Scientist: The target is a ParE-like toxin domain-containing protein, possibly just one domain of it: MKLVAIDRNLKAQKNAQDRIIKKGKELLKAFLRKEVYPKKLRDGYGYKMDINLDWRLFSEDLKVWLIVEHHAYNKLCGVKGTHK

The starting antibody Fv, numbered sequentially along each chain, is: VH: QVQLVQSGAEVKKPGASVKVSCKASGYTFTNYFLSWVRQAPGQGIEWMGWILPNIDKANYAQKVQGRVTMTTDRSTSTAYMDLRSLRSDDTAVYYCARYGRPRNYHYSPYDYMYVWGQGTTVTVSS VL: DVVMTQSPLSLPVTLGQPASISCRSSQSLLILDDDSFLNWFQQRPGQSPRRLIYKVSNRDSGVPDRFSGSGSGTDFTLKISRVEAEDVGFYYCMQDIVFPETFGGGTKVEIK

This is the structural model for those sequences.
Amino acid sequence: MKLVAIDRNLKAQKNAQDRIIKKGKELLKAFLRKEVYPKKLRDGYGYKMDINLDWRLFSEDLKVWLIVEHHAYNKLCGVKGTHK
Amino acid sequence: QVQLVQSGAEVKKPGASVKVSCKASGYTFTNYFLSWVRQAPGQGIEWMGWILPNIDKANYAQKVQGRVTMTTDRSTSTAYMDLRSLRSDDTAVYYCARYGRPRNYHYSPYDYMYVWGQGTTVTVSS
Amino acid sequence: DVVMTQSPLSLPVTLGQPASISCRSSQSLLILDDDSFLNWFQQRPGQSPRRLIYKVSNRDSGVPDRFSGSGSGTDFTLKISRVEAEDVGFYYCMQDIVFPETFGGGTKVEIK
């Protein structure tokens, strides 16, 4: 999975459309203002917020965030050695 | 109505600990961040940290890191701030506060409000 | 940490006259494509703080329209168009977008 830097502490999958990146930025800003909260993933894999049905904000530490496709974040949670 | 009701005033000696409670009502406790701040006499406001009850995650200000623990009891909708190794400069009014949610038509006006508790005076003196 | 500097520290005003409070941040509060994230709080004597303004210029629910906020980046202003007796107290700016949250030192508004 290829990731590109969008901003400090925000990366996205290379195939993320500008529309998805914009929505992800707005959702991340709402989280930083404590206006929305993430869901905790099982087994300590991290945290997520839904951008839409197909795209997620994902973080292991609530500090660095990834814009990823729904099924791609499942691979991050389940696949050994997956990297950003 | 959204309400945060804090425990009563405390007088402590240096080296002791204090645990302040903050009971929430009028909203779904697990759906909001909750912060703790303090205000020393005649001073401005200092942020101490936040907790998100839904994920059991707390972040602390560096000045109090190592001396503070923030917890929740979801069954009673109550947040706690435990400050240890008290010093005289910990004398302050301690507030809990609930963060608002983004405005939309699915929530009541009270869901957008930044709501504060009434404050808890902690006095640390020998 | 982001340092928030308010001026003046004390602001005596005549009832019915305007008041203006300045807040400056030690770094830009623009984040993720130019949003500035600056709040204003009021603390009346003997009361808990309450938020007046969020996201620079948006009044919170129940806040009178004589309160307005403006600014961008590092420089922000709270204005009271006509000061009323109930406006006496302390005013604080606060940023909540760069961890950790930090408050300005406060401005005491009093009727002279």

Where does it sit?

Colleague: Mainly on a helix and the following loop. Light-chain residues cover the helix around target K25, K29, L32 and R33, while heavy-chain residues surround target K34 and Y37 in the loop. Every structure and outcome here is a computed view of the interface, not a laboratory measurement.

Scientist: What happens with heavy-chain R101→Y and light-chain F37→Q?

Colleague: The variant ranks worse than the parent, the best design so far. Light-chain F37 lies against target K29 and R33, whereas heavy-chain R101 only grazes the loop. Losing the ring may matter, but the variant has no reliable placement to check.

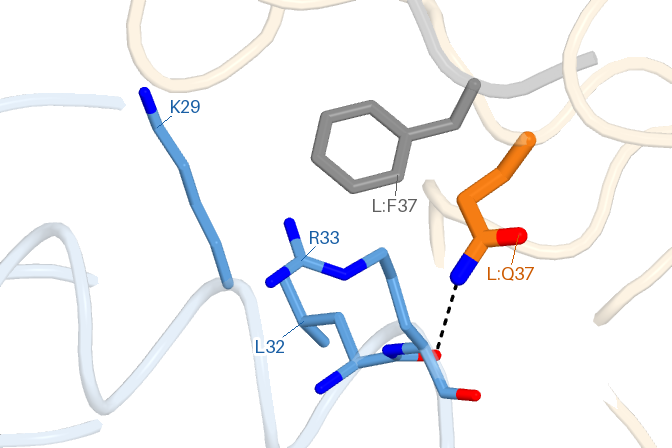
Light-chain F37→Q beside target K29, L32 and R33, with the old side chain gray, the new orange and the target blue. These views use one predicted model apiece and draw its polar contacts as dashes; the text goes by what most predictions agree on, which may be fewer bonds.

Scientist: And heavy-chain W50→H, N54→F and I55→W, in CDR-H2?

Colleague: A large predicted loss. The original residues touch target K34, Y37 and the P38/K40/Y47 patch, respectively. Their replacements may fit poorly, though the new contacts are uncertain.

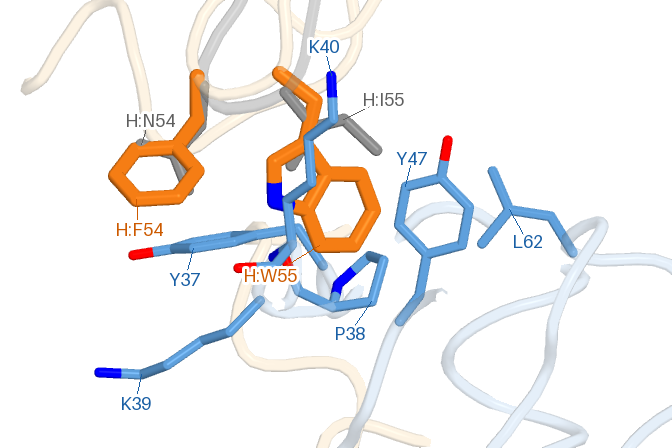
Heavy-chain I55→W and N54→F, overlaid on the parent's pose near target Y37, P38, K40 and Y47.

Scientist: What about heavy-chain Y99→F with light-chain D33→Q?

Colleague: It ranks far worse, with no dependable pose. Heavy-chain Y99, against target K34, loses its hydroxyl, and light-chain D33 loses the charge that pairs with target K25. Either could be responsible.

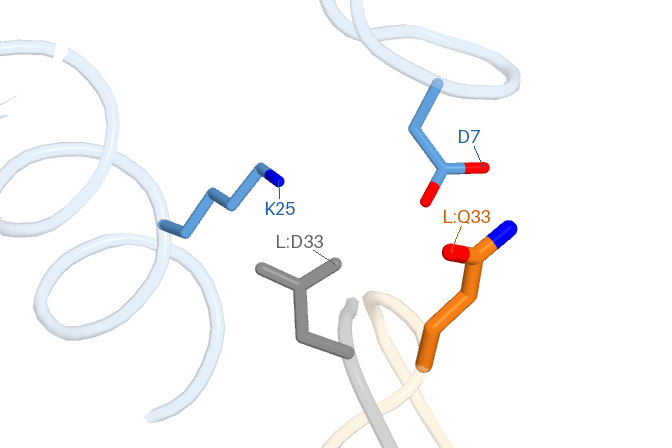
Light-chain D33→Q, overlaid on the parent's pose near target D7 and K25.

Scientist: Heavy-chain F33→L with light-chain F37→Y?

Colleague: The modelled interaction gets much weaker. Heavy-chain F33 nestles among target F31, K34 and Y37, where leucine may not replace a flat ring. Light-chain F37 acquires a hydroxyl that may not suit the helix. Without a trustworthy pose, both remain guesses.

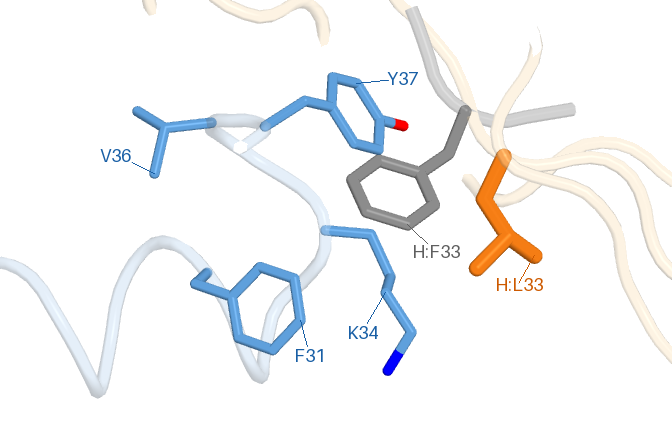
Heavy-chain F33→L among target F31, K34 and Y37.

Scientist: Heavy-chain R101→Q with light-chain I31→T and L32→R?

Colleague: A predicted loss, and the placement is unclear. Of these, only light-chain L32 has substantial contacts in the parent, with target D7, L28 and K29. Arginine there plausibly sits badly beside a lysine-rich helix.

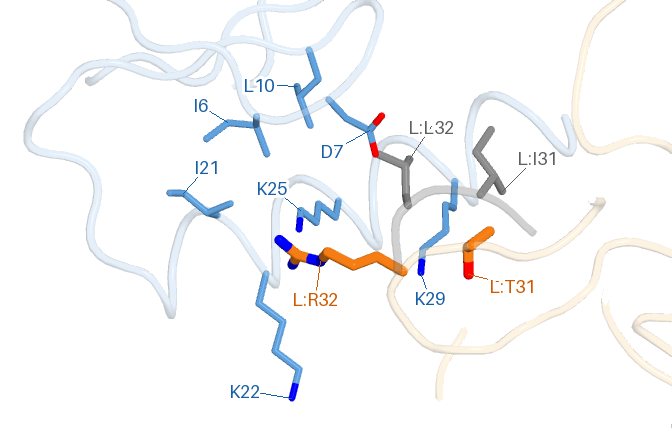
Light-chain L32→R and I31→T, overlaid on the parent's pose near target D7, K25 and K29.

Scientist: How do heavy-chain L52→F, K57→R and Y99→E fare?

Colleague: They rank far worse. The parent's residues meet target Y37, L62 and K34, respectively. Glutamate might seem a natural partner for that lysine, but no convincing pose emerges to support such a pairing.

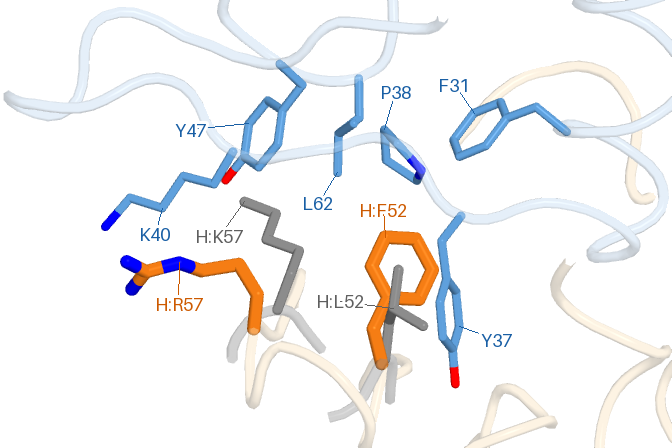
Heavy-chain L52→F and K57→R near target Y37, Y47 and L62.

Scientist: And heavy-chain N104→Q with Y112→L, in CDR-H3?

Colleague: This ranks better and becomes the parent. The longer glutamine reaches target V36, while heavy-chain position 112 makes no lasting contact either way. Elsewhere, heavy-chain W50 picks up target F31 and L62, and light-chain D34 forms a salt bridge with target R33, suggesting the interface settles differently.

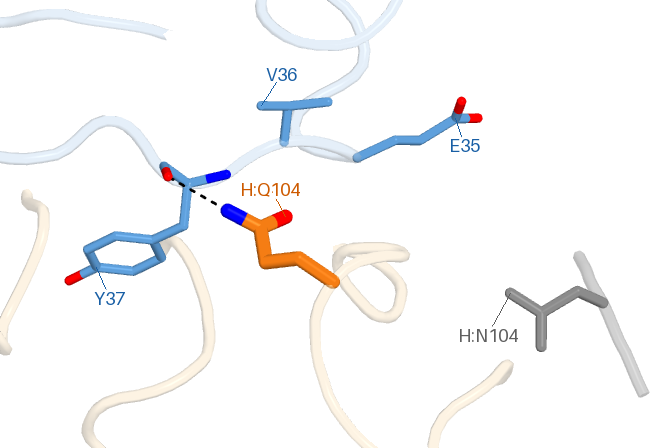
Heavy-chain N104→Q near target E35, V36 and Y37, with the old binder overlaid on the new pose.

Scientist: Heavy-chain Y99→I and P102→G?

Colleague: The modelled interaction gets weaker. Isoleucine still touches target K34, and glycine trades proline's packing on target E35 and Y37 for backbone hydrogen bonds. Heavy-chain Q104 gains target M49, but heavy-chain W50 loses target F31. Reduced aromatic packing may outweigh the additions.

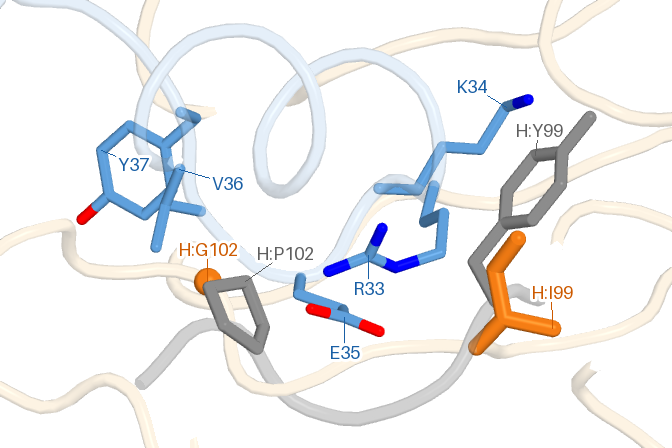
Heavy-chain P102→G and Y99→I beside target K34, E35 and Y37.

Scientist: What about heavy-chain P53→A, P102→A and R103→F, with light-chain F37→T?

Colleague: A large predicted loss. In the parent, heavy-chain P102 and the R103 backbone engage target E35, and light-chain F37 covers the helix. Removing two prolines could loosen the loops, but the new arrangement is unresolved.

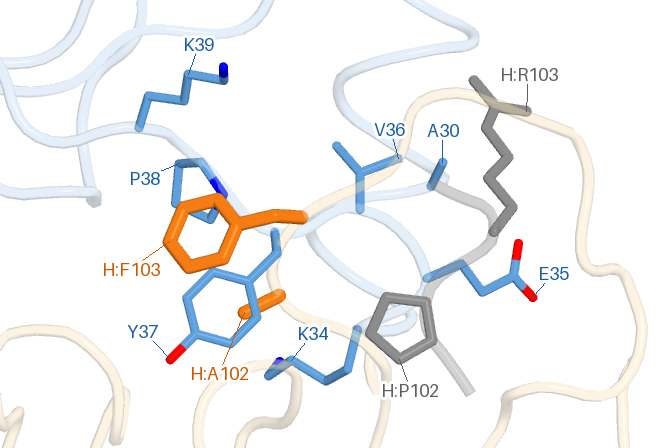
Heavy-chain R103→F and P102→A, overlaid on the parent's pose near target E35, V36 and Y37.

Scientist: Heavy-chain I55→L and P102→I, again with light-chain F37→T?

Colleague: It ranks worse. Heavy-chain L55 keeps target K40 and Y47, and heavy-chain I102 holds target E35 but not Y37. The small threonine retains target R33 while giving up K29 and L32, a plausible cost. Heavy-chain W50 and K57 also shed contacts.

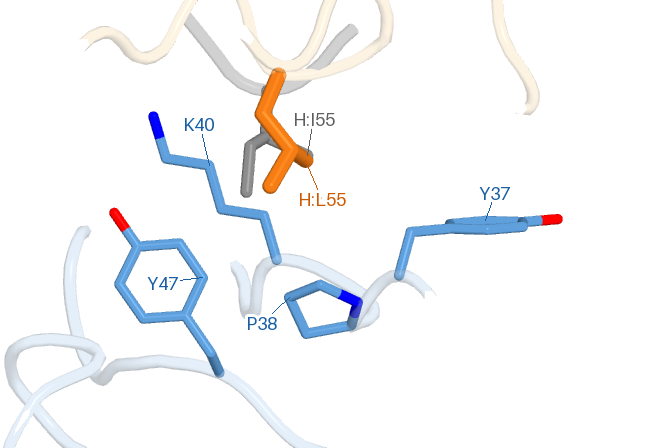
Heavy-chain I55→L beside target P38, K40 and Y47.

Scientist: Heavy-chain N54→I, P102→G and Q104→N, with light-chain I31→Y?

Colleague: A predicted gain, and all four carry forward. Light-chain I31 touches only target R8; tyrosine spans target D7, R8 and L32 and hydrogen-bonds to the R8 backbone. Heavy-chain I54 stays on target Y37, while both CDR-H3 changes reduce contact. The tyrosine looks the likeliest contributor, though it isn't isolated.

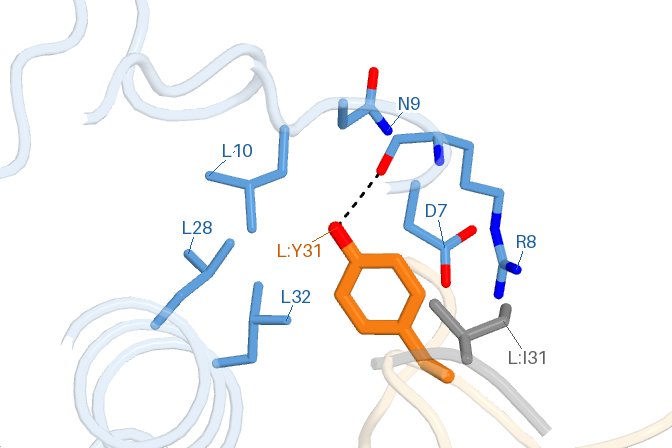
Light-chain I31→Y among target D7, R8 and L32.

Scientist: What do heavy-chain N31→D and R101→Y do with light-chain Y31→F?

Colleague: They make the modelled interaction much weaker. Heavy-chain D31 still meets target Y37, and heavy-chain Y101 adds target E35 and V36. Phenylalanine, lacking the hydroxyl, loses both the hydrogen bond and the packing with target R8. That suggests the hydroxyl matters, although the other changes may also hurt.

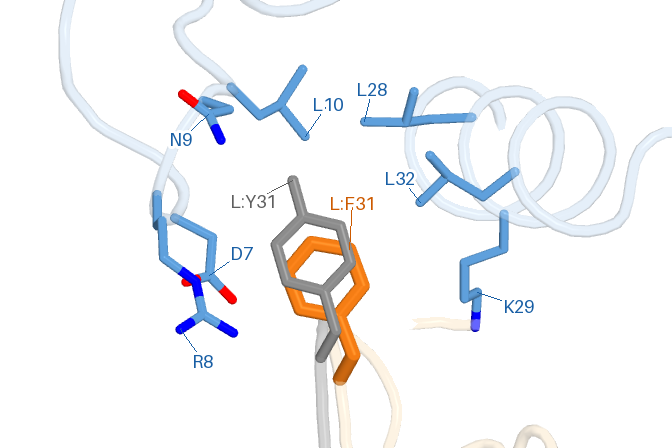
Light-chain Y31→F near target D7, R8 and L32.

Scientist: Heavy-chain Y105→G with light-chain I97→L and F99→D?

Colleague: The modelled interaction gets stronger, making this the parent. In CDR-L3, aspartate replaces a ring without steady target contact and forms a salt bridge to target K34, a likely benefit. Light-chain L97 only brushes target R8 and L32, and light-chain D34 pairs with target R33. Heavy-chain position 105 stays off the target, so contacts don't explain its role.

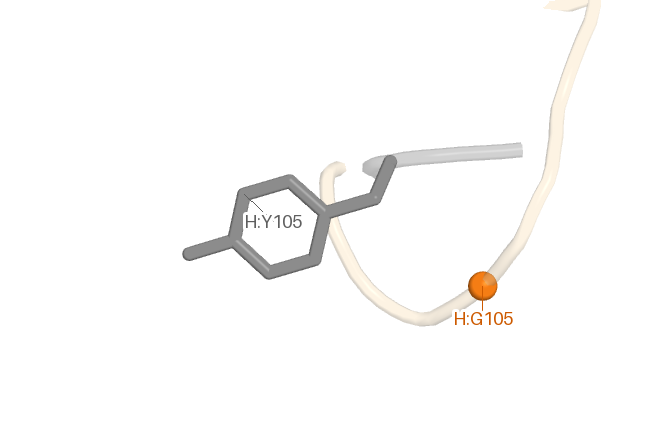
Heavy-chain Y105→G, with the old binder overlaid on the new pose and no target residue close enough to draw.

Scientist: Heavy-chain G100→V and light-chain S36→P?

Colleague: That pair ranks worse. Valine adds packing against target E35, but proline cannot make serine's hydrogen bond to target R33. Light-chain D34 also loses contacts with target K29 and R33, perhaps because proline reshapes CDR-L1.

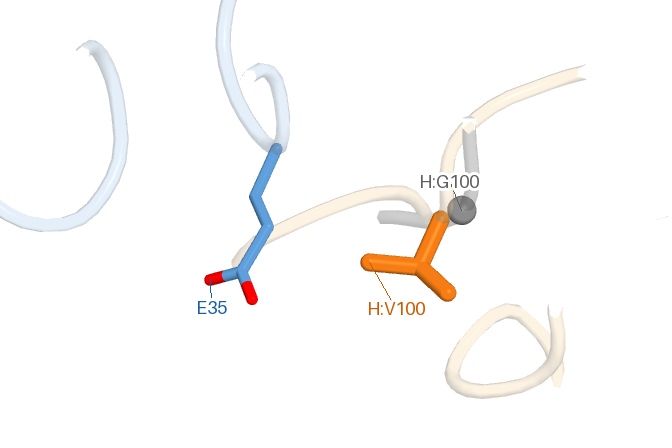
Heavy-chain G100→V beside target E35.

Scientist: And heavy-chain G100→T with light-chain D96→Q?

Colleague: It ranks about level, so the parent stays. Threonine, like glycine, only skims target K34 and E35. Glutamine gains a hydrogen bond to the target R33 backbone, but light-chain D34 loses its salt bridge to that residue, so the effects may cancel.

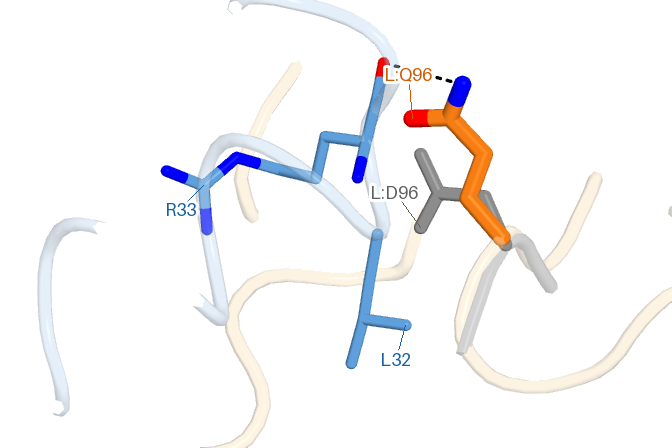
Light-chain D96→Q beside target L32 and R33.

Scientist: Heavy-chain G105→Y and L112→Y, with light-chain Y31→I and D99→F?

Colleague: Restoring those starting residues brings a large predicted loss. Neither heavy-chain position has steady contact. The light-chain changes remove the hydrogen bond to target R8 and a salt bridge to target K34. Light-chain L30 and L32 also lose backbone hydrogen bonds, suggesting tyrosine helps seat its neighbours.

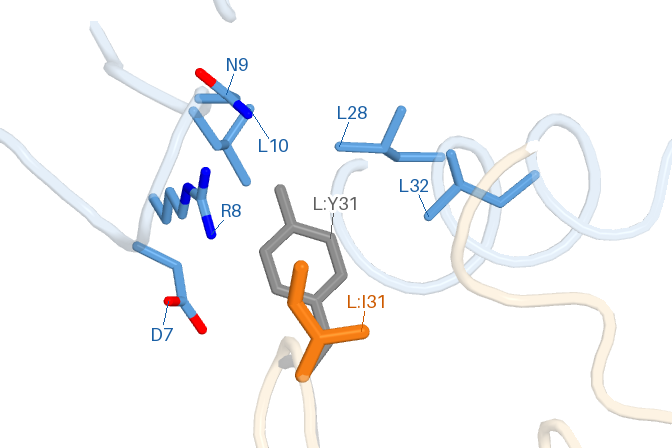
Light-chain Y31→I near target D7, R8, L28 and L32.

Scientist: What about heavy-chain L52→P and R101→F, with light-chain F37→Y?

Colleague: The variant ranks far worse and cannot be placed reliably. Both original heavy-chain residues rest on target Y37, and light-chain F37 spans target K29, L32 and R33. With both patches altered, the cause can't be separated.

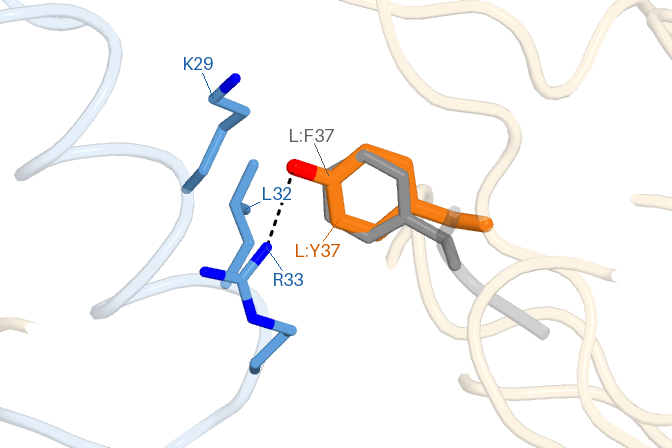
Light-chain F37→Y beside target K29, L32 and R33.

Scientist: Heavy-chain L52→I and Y99→K, with light-chain Y31→R?

Colleague: The modelled interaction gets much weaker. Isoleucine loses target Y37. Lysine reaches the target R33 backbone but lies against target K34, while arginine keeps the backbone hydrogen bond to target R8 but approaches its positive charge. Repulsion and lost packing probably both contribute.

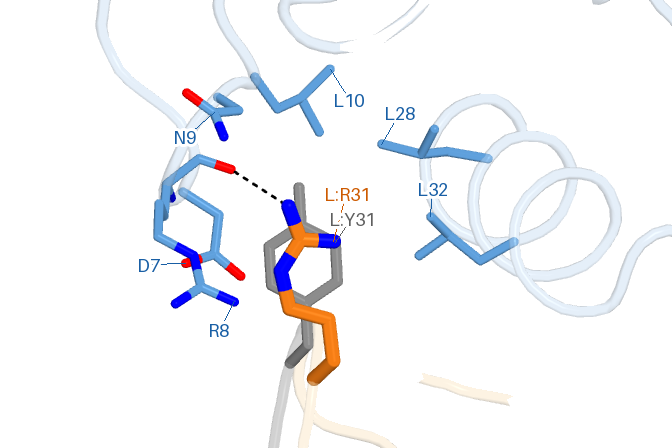
Light-chain Y31→R near target D7, R8 and L32.

Scientist: Which design comes out best overall?

Colleague: The one carrying heavy-chain N54→I, P102→G, Y105→G and Y112→L, with light-chain I31→Y, I97→L and F99→D. It ranks far better than the start, with a confidently predicted interface: VH: QVQLVQSGAEVKKPGASVKVSCKASGYTFTNYFLSWVRQAPGQGIEWMGWILPIIDKANYAQKVQGRVTMTTDRSTSTAYMDLRSLRSDDTAVYYCARYGRGRNGHYSPYDLMYVWGQGTTVTVSS VL: DVVMTQSPLSLPVTLGQPASISCRSSQSLLYLDDDSFLNWFQQRPGQSPRRLIYKVSNRDSGVPDRFSGSGSGTDFTLKISRVEAEDVGFYYCMQDLVDPETFGGGTKVEIK

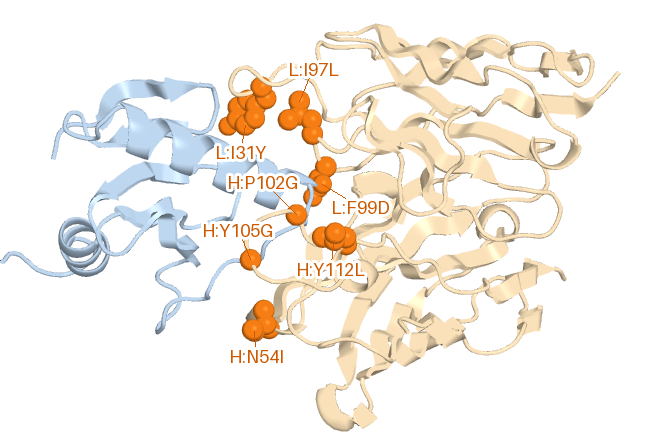
The final complex, with the target pale blue, the binder pale orange and side chains that differ from the start as orange spheres.

Scientist: So what does this target want from a binder?

Colleague: The predictions favor acidic partners for its basic residues: light-chain D33 for target K25, light-chain D34 for target K29 and R33, and light-chain D99 and E101 for target K34. They favor light-chain Y31, whose ring packs while its hydroxyl can reach the target R8 backbone, alongside nonpolar light-chain L32 and F37 on the helix and hydrogen-bonding light-chain S36.

On the loop, they favor aromatic heavy-chain F33, W50 and Y99 around target K34, and aliphatic heavy-chain L52, I54 and I55 along target Y37, P38 and K40. Because changes come in groups, each preference is an inference. The predictions argue against adding positive charge beside target R8, K29 or K34, replacing those aromatics even with close relatives, or putting proline at light-chain S36 or heavy-chain L52.